# Designing a nanobody against reactive intermediate/imine deaminase

The target, reactive intermediate/imine deaminase: MKKAVIRTEKGFLSPSPLSQAVRAGGLIFISGQVPVDSKTRQVVSEEFAVQTRFVLESLKGIMDAAGGSLSQIVKTTVFLTDMSRFEEMNQIYREYFPEEPPARTCIGVKELPRKSQVEMEAIALE

The starting nanobody, numbered sequentially along its chain: QVQLVESGGGLVQVGGSLRLSCVVSGSTFSVSGIGWYRQAPGKRREMVADITSTDLTIYAGSVKGRFTISRDNAKKTSYLQMNNVKPEDTGVYYCRLFYRRSYWGQGTQVTVSS

Predicted structure:
């Protein structure tokens, strides 16, 4: 059984040595999505809420390219550079996971790529 | 020097449609976010829709399903298609371009009448 790479412009396309997402063993592993434009390599906005929506839309775009939906995500990990933004993140996040949300870890970190304020990775069912 | 010029605003009846355009001119550069914001009388400016250079889009919950943002990179233009407009969509609509910092247009008035 081989791993299969998933790639879409509807998610963050990193120049680094990583796959955007990998399908293997009945699961989909999604690399950390950052609110960074793949071509300009700049954050899409200075506003936390806009960054958060773009990260969640990136997860959705990758699941769409995999032939699935956000409801197949079973685990997320959320990285914030400012934990005082936790409830603001939750309000937006709920729009994308309104019922039976995935298991979640949320942690504060010193910094993220390109001065991003938020990053999310995910694991989904095939 | 970057300039943004909005057009297409005006009076529209409830349930109607309107298309806004934002032309970016000045120095040539790639942009990471072109978006539309609006400000209703007595309210703070809010994000309406935003789009990346690879056409990833976001929408405010209040407009999702009714408005569509798009961009034409060759024409350096962003579009906001407003369908099934409601009275709460009334306001001044601003184009915003983000590249290391925000650049704003002058705004275009949209008025939804019953």
């Amino acid at each position: 059984m081989k791993k299969a790479v998933i790639r879409t412009e509807k998610g963050f396309l990193s120049p680094s040595p990583l796959s955007q997402a990998v399908r293997a063993g009945g699961l989909i592993f999604i690399s950390g999505q950052v609110p960074v434009d793949s071509k300009t390599r700049q954050v899409v906005s200075e506003e936390f809420a806009v960054q958060t929506r773009f990260v969640l839309e990136s997860l959705k775009g990758i699941m769409d390219a995999a032939g699935g939906s956000l409801s197949q995500i079973v685990k997320t990990t959320v990285f914030l550079t400012d934990m005082s933004r936790f409830e603001e993140m939750n309000q937006i996040y709920r729009e994308y996971f309104p019922e039976e949300p995935p298991a979640r870890t949320c942690i504060g970190v010193k910094e993220l790529p390109r001065k991003s304020q938020v990053e999310m990775e995910a694991i989904a069912l095939e | 020097q970057v300039q943004l010029v909005e057009s297409g605003g005006g009076l529209v009846q409830v349930g109607g449609s309107l298309r806004l355009s934002c032309v970016v001119s000045g120095s040539t550069f790639s942009v990471s976010g072109i978006g539309w914001y609006r400000q209703a009388p007595g309210k703070r400016r809010e994000m309406v829709a935003d789009i990346t250079s690879t056409d990833l889009t976001i929408y405010a919950g209040s407009v999702k399903g009714r408005f569509t943002i798009s961009r034409d990179n060759a024409k350096k233009t962003s579009y906001l298609q407003m369908n099934n407009v409601k009275p709460e969509d009334t306001g001044v609509y601003y184009c915003r371009l983000f590249y290391r910092r925000s650049y704003w247009g002058q705004g275009t008035q949209v008025t939804v009448s019953s």

All structures here are computed, so every effect on binding is a prediction rather than a measurement.

## Val31Leu, Thr52Ile, Ile58Leu

What happens to the nanobody with leucine in place of Val31 and Ile58, and isoleucine in place of Thr52? Val31 grazes target Asp37 and Thr40, Thr52 meets target Phe54, and Ile58 covers target Val50, Arg53, Phe54 and Glu57.

Predicted affinity decreases sharply, and no reliable pose emerges. The start remains our baseline.

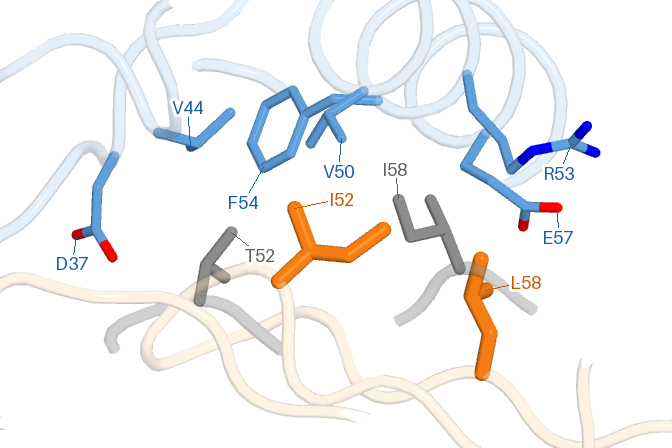
Ile58Leu and Thr52Ile near target Asp37 and Phe54, with old side chains gray, new ones orange and target residues blue. In every panel, a dashed line is a polar contact in that particular model; some don't hold up in repeat predictions, and the text doesn't count them.

## Ser53Ala, Ile58Leu, Phe98Tyr, Arg101Glu

What about alanine in place of Ser53, leucine of Ile58, tyrosine of Phe98 and glutamate of Arg101? Ser53 hydrogen-bonds to target Asp37, Phe98 lies along target residues 43–46, and Arg101 lacks steady contact.

This mutant is strongly disfavored by the calculation. Without a dependable structure, we cannot assign blame.

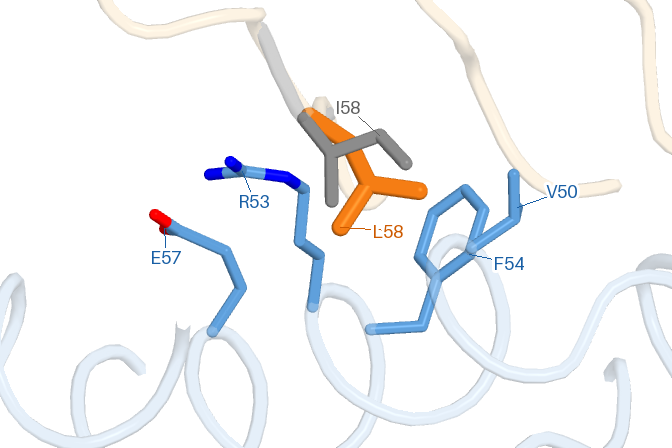
Ile58Leu overlaid on the earlier pose, near target Arg53 and Phe54.

## Thr54Ile, Leu56Trp, Arg100Pro

Would isoleucine in place of Thr54, tryptophan of Leu56 and proline of Arg100 help? Thr54 bonds to target Glu9's backbone, Leu56 rests against target Lys10, Phe54, Glu57 and Ser58, and Arg100 meets target Gln42.

The predicted loss is large and the placement uncertain. Isoleucine's missing hydroxyl or tryptophan's bulk could contribute.

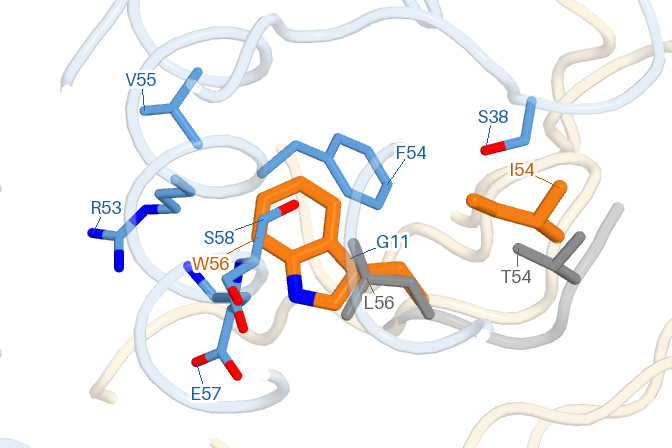
Leu56Trp and Thr54Ile overlaid on the earlier pose, near target Phe54 and Ser58.

## Val31Gln, Ile51Met, Thr52Glu

How do glutamine in place of Val31, methionine of Ile51 and glutamate of Thr52 fare? Ile51 only brushes target Phe54, against which Thr52 sits.

They are predicted to be very harmful, leaving no settled pose. Glutamate might be repelled by target Asp37.

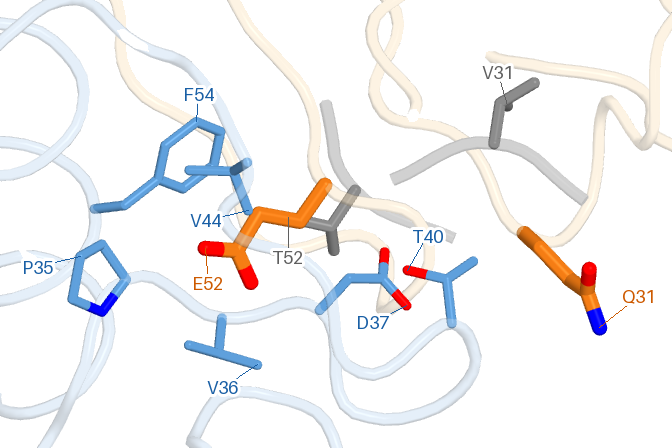
Thr52Glu and Val31Gln overlaid on the earlier pose, near target Asp37 and Phe54.

## Gly33Ala, Asp50Pro, Thr54Ser

What follows from alanine in place of Gly33, proline of Asp50 and serine of Thr54? Gly33 has no steady partner, Asp50 meets target Phe54, and Thr54 touches target Glu9 and Lys39.

Predicted affinity decreases steeply, with no trustworthy complex. Proline may distort the nanobody's strand.

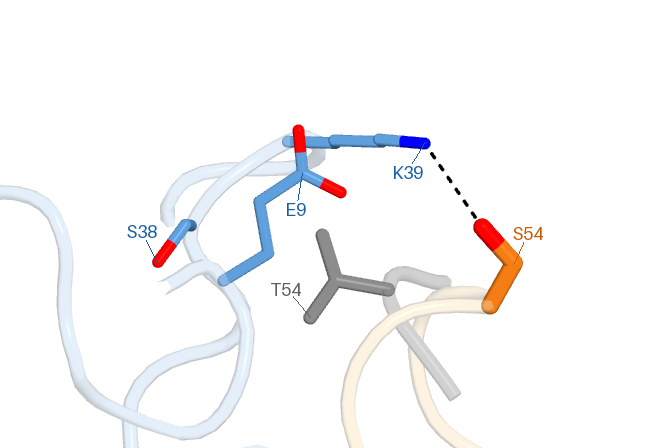
Thr54Ser beside target Glu9 and Lys39.

## Ser32Lys, Thr57Asp, Phe98Glu, Arg100Asp

What about lysine in place of Ser32, aspartate of Thr57 and Arg100, and glutamate of Phe98? Ser32 skims target Thr40 and Thr57 skims target Phe54 and Glu57, while the others contact the target's 42–46 loop.

The calculation strongly disfavors this mutant and cannot place it reliably. The added acids may repel target Glu46 and Glu57.

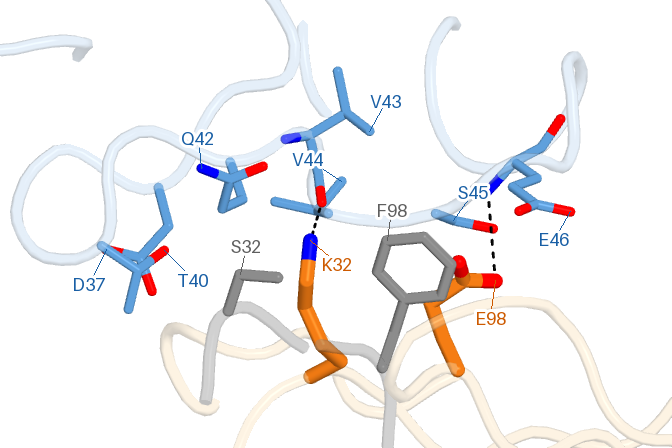
Phe98Glu and Ser32Lys near target Thr40 and Glu46.

## Ser30Asp, Ser32Ala, Asp50Leu, Ile58Arg

How would you judge aspartate in place of Ser30, alanine of Ser32, leucine of Asp50 and arginine of Ile58? The serines make little contact, whereas Asp50 and Ile58 share target Phe54.

A large predicted loss follows, with the pose unresolved. Arginine may sit poorly beside positively charged target Arg53.

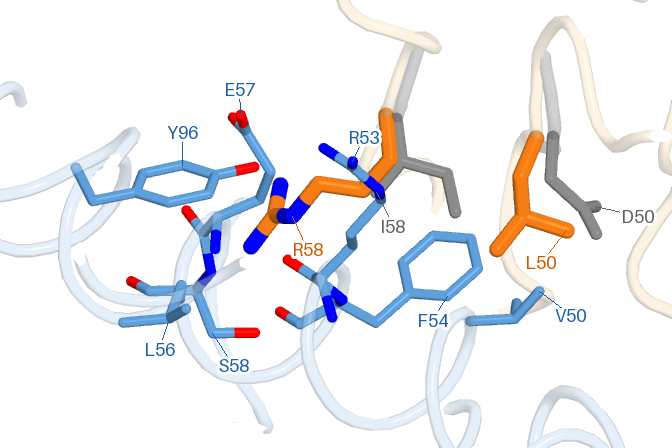
Ile58Arg and Asp50Leu overlaid on the earlier pose, near target Arg53 and Phe54.

## Asp50Ser, Thr54Val, Leu56Ile, Phe98Tyr

What comes of serine in place of Asp50, valine of Thr54, isoleucine of Leu56 and tyrosine of Phe98? The originals touch target Phe54, Lys39 and Val44, among others.

Predicted affinity decreases greatly. Although most of these swaps look conservative, there is no credible pose to explain the result.

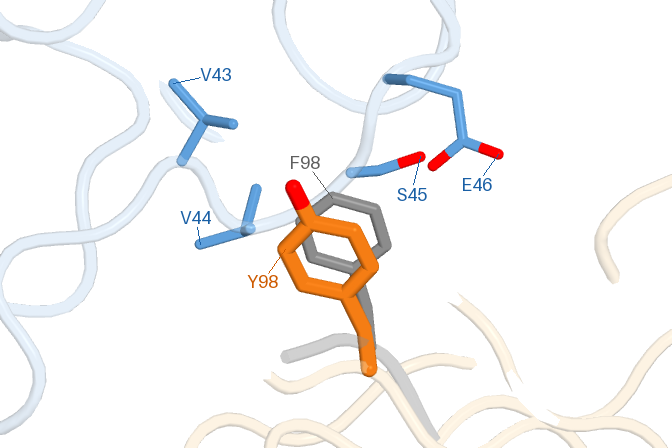
Phe98Tyr beside target Val43 through Glu46.

## Ser30Asn, Ser32Asn, Thr52Tyr

Does asparagine in place of Ser30 and Ser32, with tyrosine in place of Thr52, suit this surface? Only Thr52 has substantial contact, with target Phe54.

The combination is predicted to be very harmful, and its orientation is unclear. Position 52 may lack room for a ring.

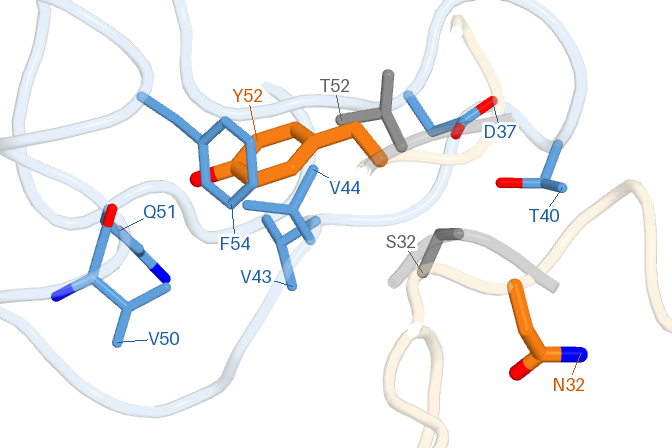
Thr52Tyr and Ser32Asn overlaid on the earlier pose, near target Val44 and Phe54.

## Ser53Ala, Thr54Ser, Leu56Arg, Ile58Val

What about alanine in place of Ser53, serine of Thr54, arginine of Leu56 and valine of Ile58? The first two hydrogen-bond to target Asp37 and Glu9, respectively, and the others lean on the helix carrying target Phe54.

Predicted affinity increases, and this mutant becomes the baseline. Binder Ser54 and Thr52 take over bonding to target Asp37. Arg56 still lies against target Phe54 and bonds to target Ser58 and the Lys10 backbone, although binder Asp55 loses its Lys10 bond.

Arginine plausibly fits because its long stem packs while its tip donates hydrogen bonds, but no swap is tested alone. Ala53 and Ser54 both appeared in disfavored mutants, so context seems to matter.

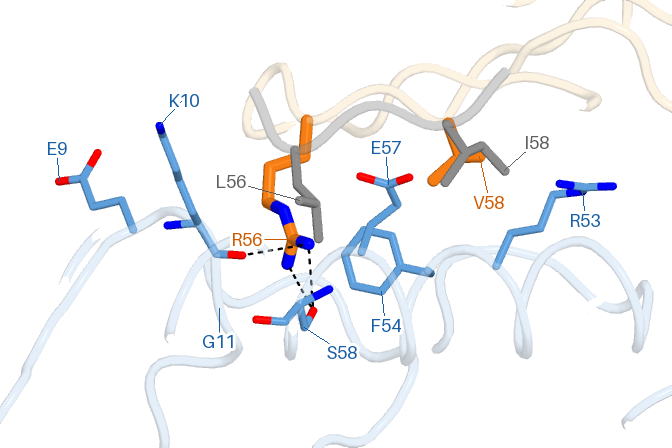
Leu56Arg and Ile58Val near target Lys10, Phe54 and Ser58.

## Ala53Ile, Val58Ile, Tyr59Phe

Would isoleucine in place of Ala53 and Val58, with phenylalanine in place of Tyr59, help? Ala53 grazes target Asp37, Val58 contacts the target helix, and Tyr59's backbone bonds to target Arg53.

The predicted loss is large. Ile53 reaches target Asp37, Gln42 and Val44, but Thr52 and Ser54's backbone lose their Asp37 bonds. Added bulk may displace those polar contacts.

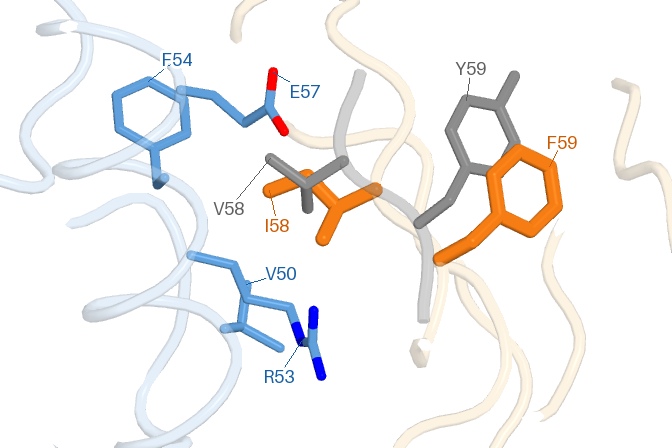
Val58Ile and Tyr59Phe near target Arg53 and Phe54.

## Ser54Pro, Tyr99Leu, Ser102Ala

What happens with proline in place of Ser54, leucine of Tyr99 and alanine of Ser102? The serines bond to target Asp37 and Glu46, respectively, and Tyr99 meets target Gln42.

Predicted affinity decreases sharply. All three contacts fade, as does Thr52's bond to Asp37. Proline has neither a hydroxyl nor a backbone NH to donate, which probably contributes.

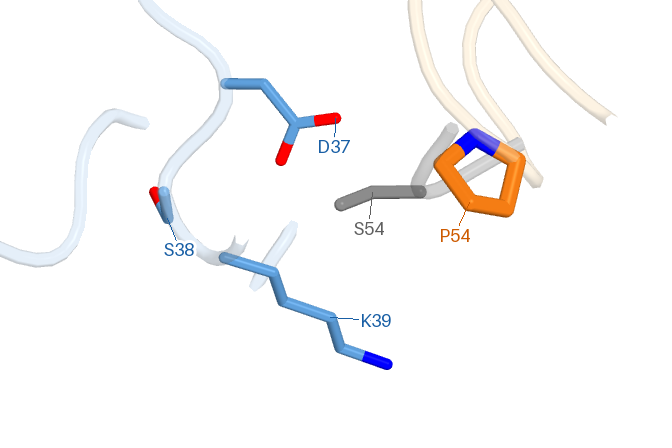
Ser54Pro beside target Asp37 and Lys39.

## Arg96Ser, Phe98Leu, Ser102Ala

How about serine in place of Arg96, leucine of Phe98 and alanine of Ser102? All three touch the target's 43–46 stretch, Arg96 only lightly.

The calculation strongly disfavors them. Leu98 finds target Ser45 and Val50, and Tyr99 gains a backbone bond to target Glu46, but binder Met47 and Asp50 leave Val50. The new contacts may come at the expense of older packing.

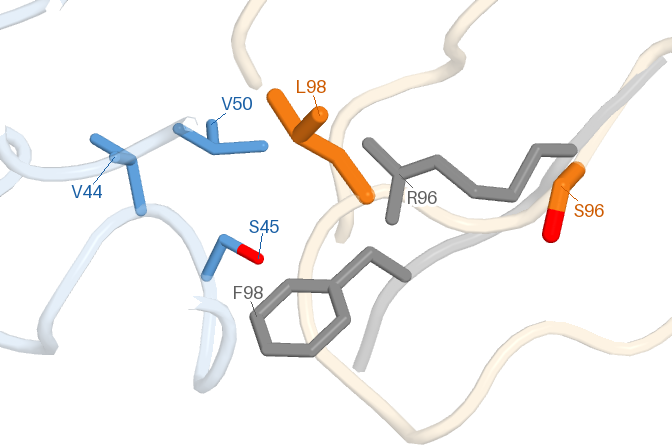
Phe98Leu and Arg96Ser near target Ser45 and Val50, with the old binder overlaid on the new pose.

## Thr28Asn, Ser30Ala, Gly33His

What do you expect from asparagine in place of Thr28, alanine of Ser30 and histidine of Gly33? Ser30 brushes target Lys39, and the others have no regular contact.

This brings a predicted gain and a new baseline. His33 settles against target Asp37 and Val44, and binder Asp50 regains target Phe54. Since Asn28 and Ala30 add no contacts, histidine filling a partly polar gap is a likely, though unisolated, explanation.

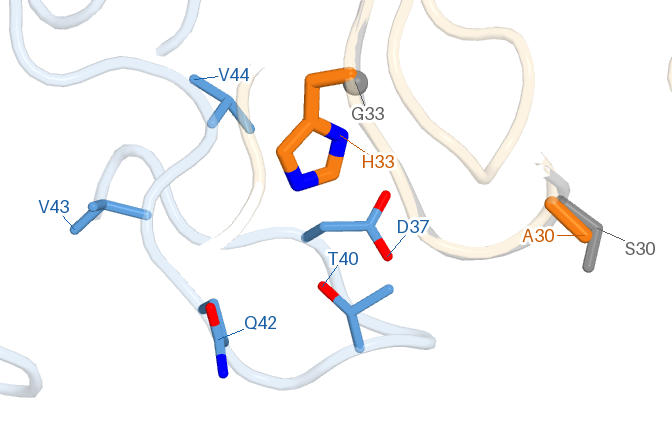
Gly33His and Ser30Ala near target Asp37 and Val44.

## Val31Asp, His33Phe, Val58Leu

Does aspartate in place of Val31, phenylalanine of His33 and leucine of Val58 improve matters? Val31 skims target Thr40, His33 meets target Asp37 and Val44, and Val58 rests on the target helix.

Predicted affinity decreases. Asp31 forms a salt bridge with target Lys39 and Phe33 extends to target Gln42 and Val43, yet binder Asp50 and Thr52 lose packing. The larger ring may crowd its neighbors.

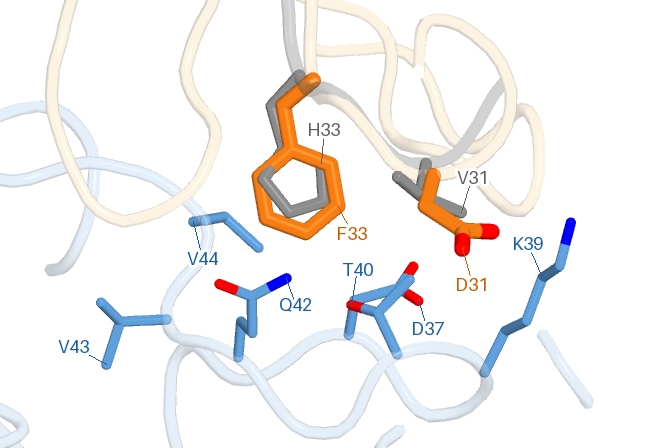
His33Phe and Val31Asp near target Lys39 and Val44.

## Asp50Ile, Asp55Gly, Ser102Lys

What about isoleucine in place of Asp50, glycine of Asp55 and lysine of Ser102? Asp50 touches target Val50 and Phe54, Asp55 has no steady partner, and Ser102 bonds to target Glu46.

These swaps are predicted to be helpful and join the baseline. Ile50 keeps target Val50, Lys102 forms a salt bridge with target Glu46, and Arg96 pairs with target Glu46 and Glu47. Binder Val58, Tyr59 and Phe98 each lose a contact. Shedding two acids and adding a base probably suits this acidic loop, while isoleucine matches nonpolar Val50.

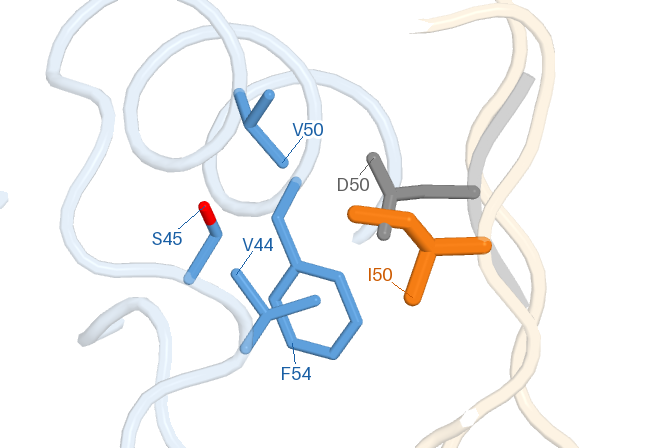
Asp50Ile near target Val50 and Phe54.

## Val31Asp, Arg56Met, Lys102Ser

How do aspartate in place of Val31, methionine of Arg56 and serine of Lys102 compare? Val31 grazes target Thr40, Arg56 bonds to target Lys10, Phe54 and Ser58, and Lys102 pairs with target Glu46.

The result is a predicted loss. Met56 retains some packing but no hydrogen bonds, and Ser102 has no lasting contact. Asp31's new salt bridge to target Lys39 apparently cannot compensate.

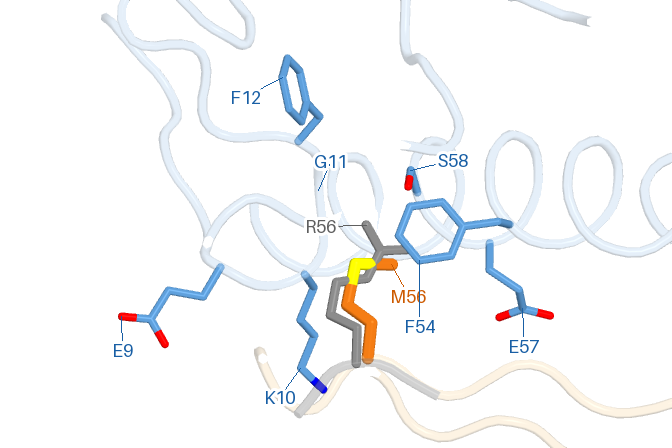
Arg56Met near target Lys10, Phe54 and Ser58.

## Ala53Ile, Ser54Lys, Phe98Asn

What follows from isoleucine in place of Ala53, lysine of Ser54 and asparagine of Phe98? Ala53 brushes target Asp37, Ser54 bonds to it twice, and Phe98 meets target Ser45.

Predicted affinity decreases greatly. Ile53 touches target Thr40 and Lys54 pairs with target Glu9, but Asn98 loses contact. Positions 52 and 54 both release Asp37, a likely cost.

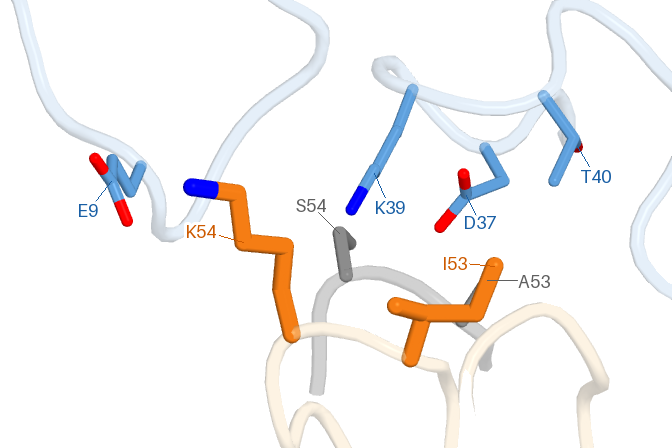
Ala53Ile and Ser54Lys near target Glu9 and Asp37.

## Thr52Arg, Ser54Tyr, Tyr59Arg

Would arginine in place of Thr52 and Tyr59, with tyrosine in place of Ser54, help? Thr52 and Ser54 hold target Asp37, while Tyr59 skims target Arg53.

The mutant is strongly disfavored by the calculation, with no convincing pose. Large side chains probably cannot reproduce the close hydrogen bonding around Asp37.

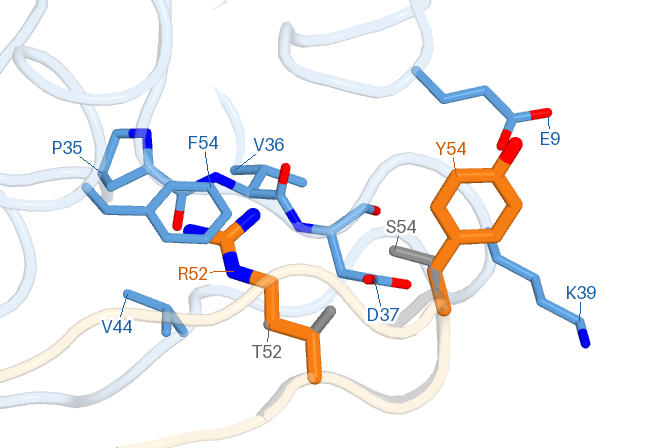
Thr52Arg and Ser54Tyr overlaid on the earlier pose, near target Asp37 and Val44.

## What this target wants from a binder

The best design, far ahead of the start in predicted affinity, carries forward Asn28, Ala30, His33, Ile50, Ala53, Ser54, Gly55, Arg56, Val58 and Lys102.

Its sequence: QVQLVESGGGLVQVGGSLRLSCVVSGSNFAVSHIGWYRQAPGKRREMVAIITASGRTVYAGSVKGRFTISRDNAKKTSYLQMNNVKPEDTGVYYCRLFYRRKYWGQGTQVTVSS

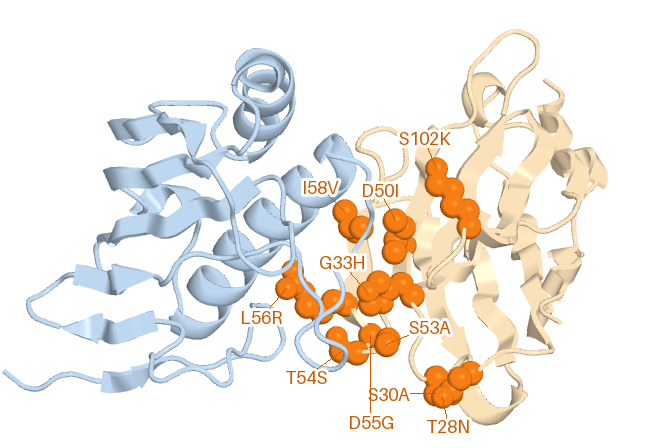
The final complex, with the target pale blue, the binder pale orange and changed side chains as orange spheres.

The predictions favor small hydroxyl side chains, Thr52 and Ser54, around target Asp37, with His33 against target Asp37 and Val44. Along the target helix, they favor Arg56 for both packing and hydrogen bonding, compact Val58 on target Arg53, and nonpolar Met47 and Ile50 on target Val50. Positive partners suit the target's acids: binder Arg96 and Lys102 at the Glu46–Glu47 pair, and binder Lys64 at Glu57. Binder Tyr37 also bonds to target Glu47, and Phe98 rests on target Ser45.

The predictions argue against bulk at binder positions 52–54, replacing Phe98, and trading established hydrogen bonds for a lone salt bridge. Because every mutant combines several swaps, these preferences remain inferences about individual positions.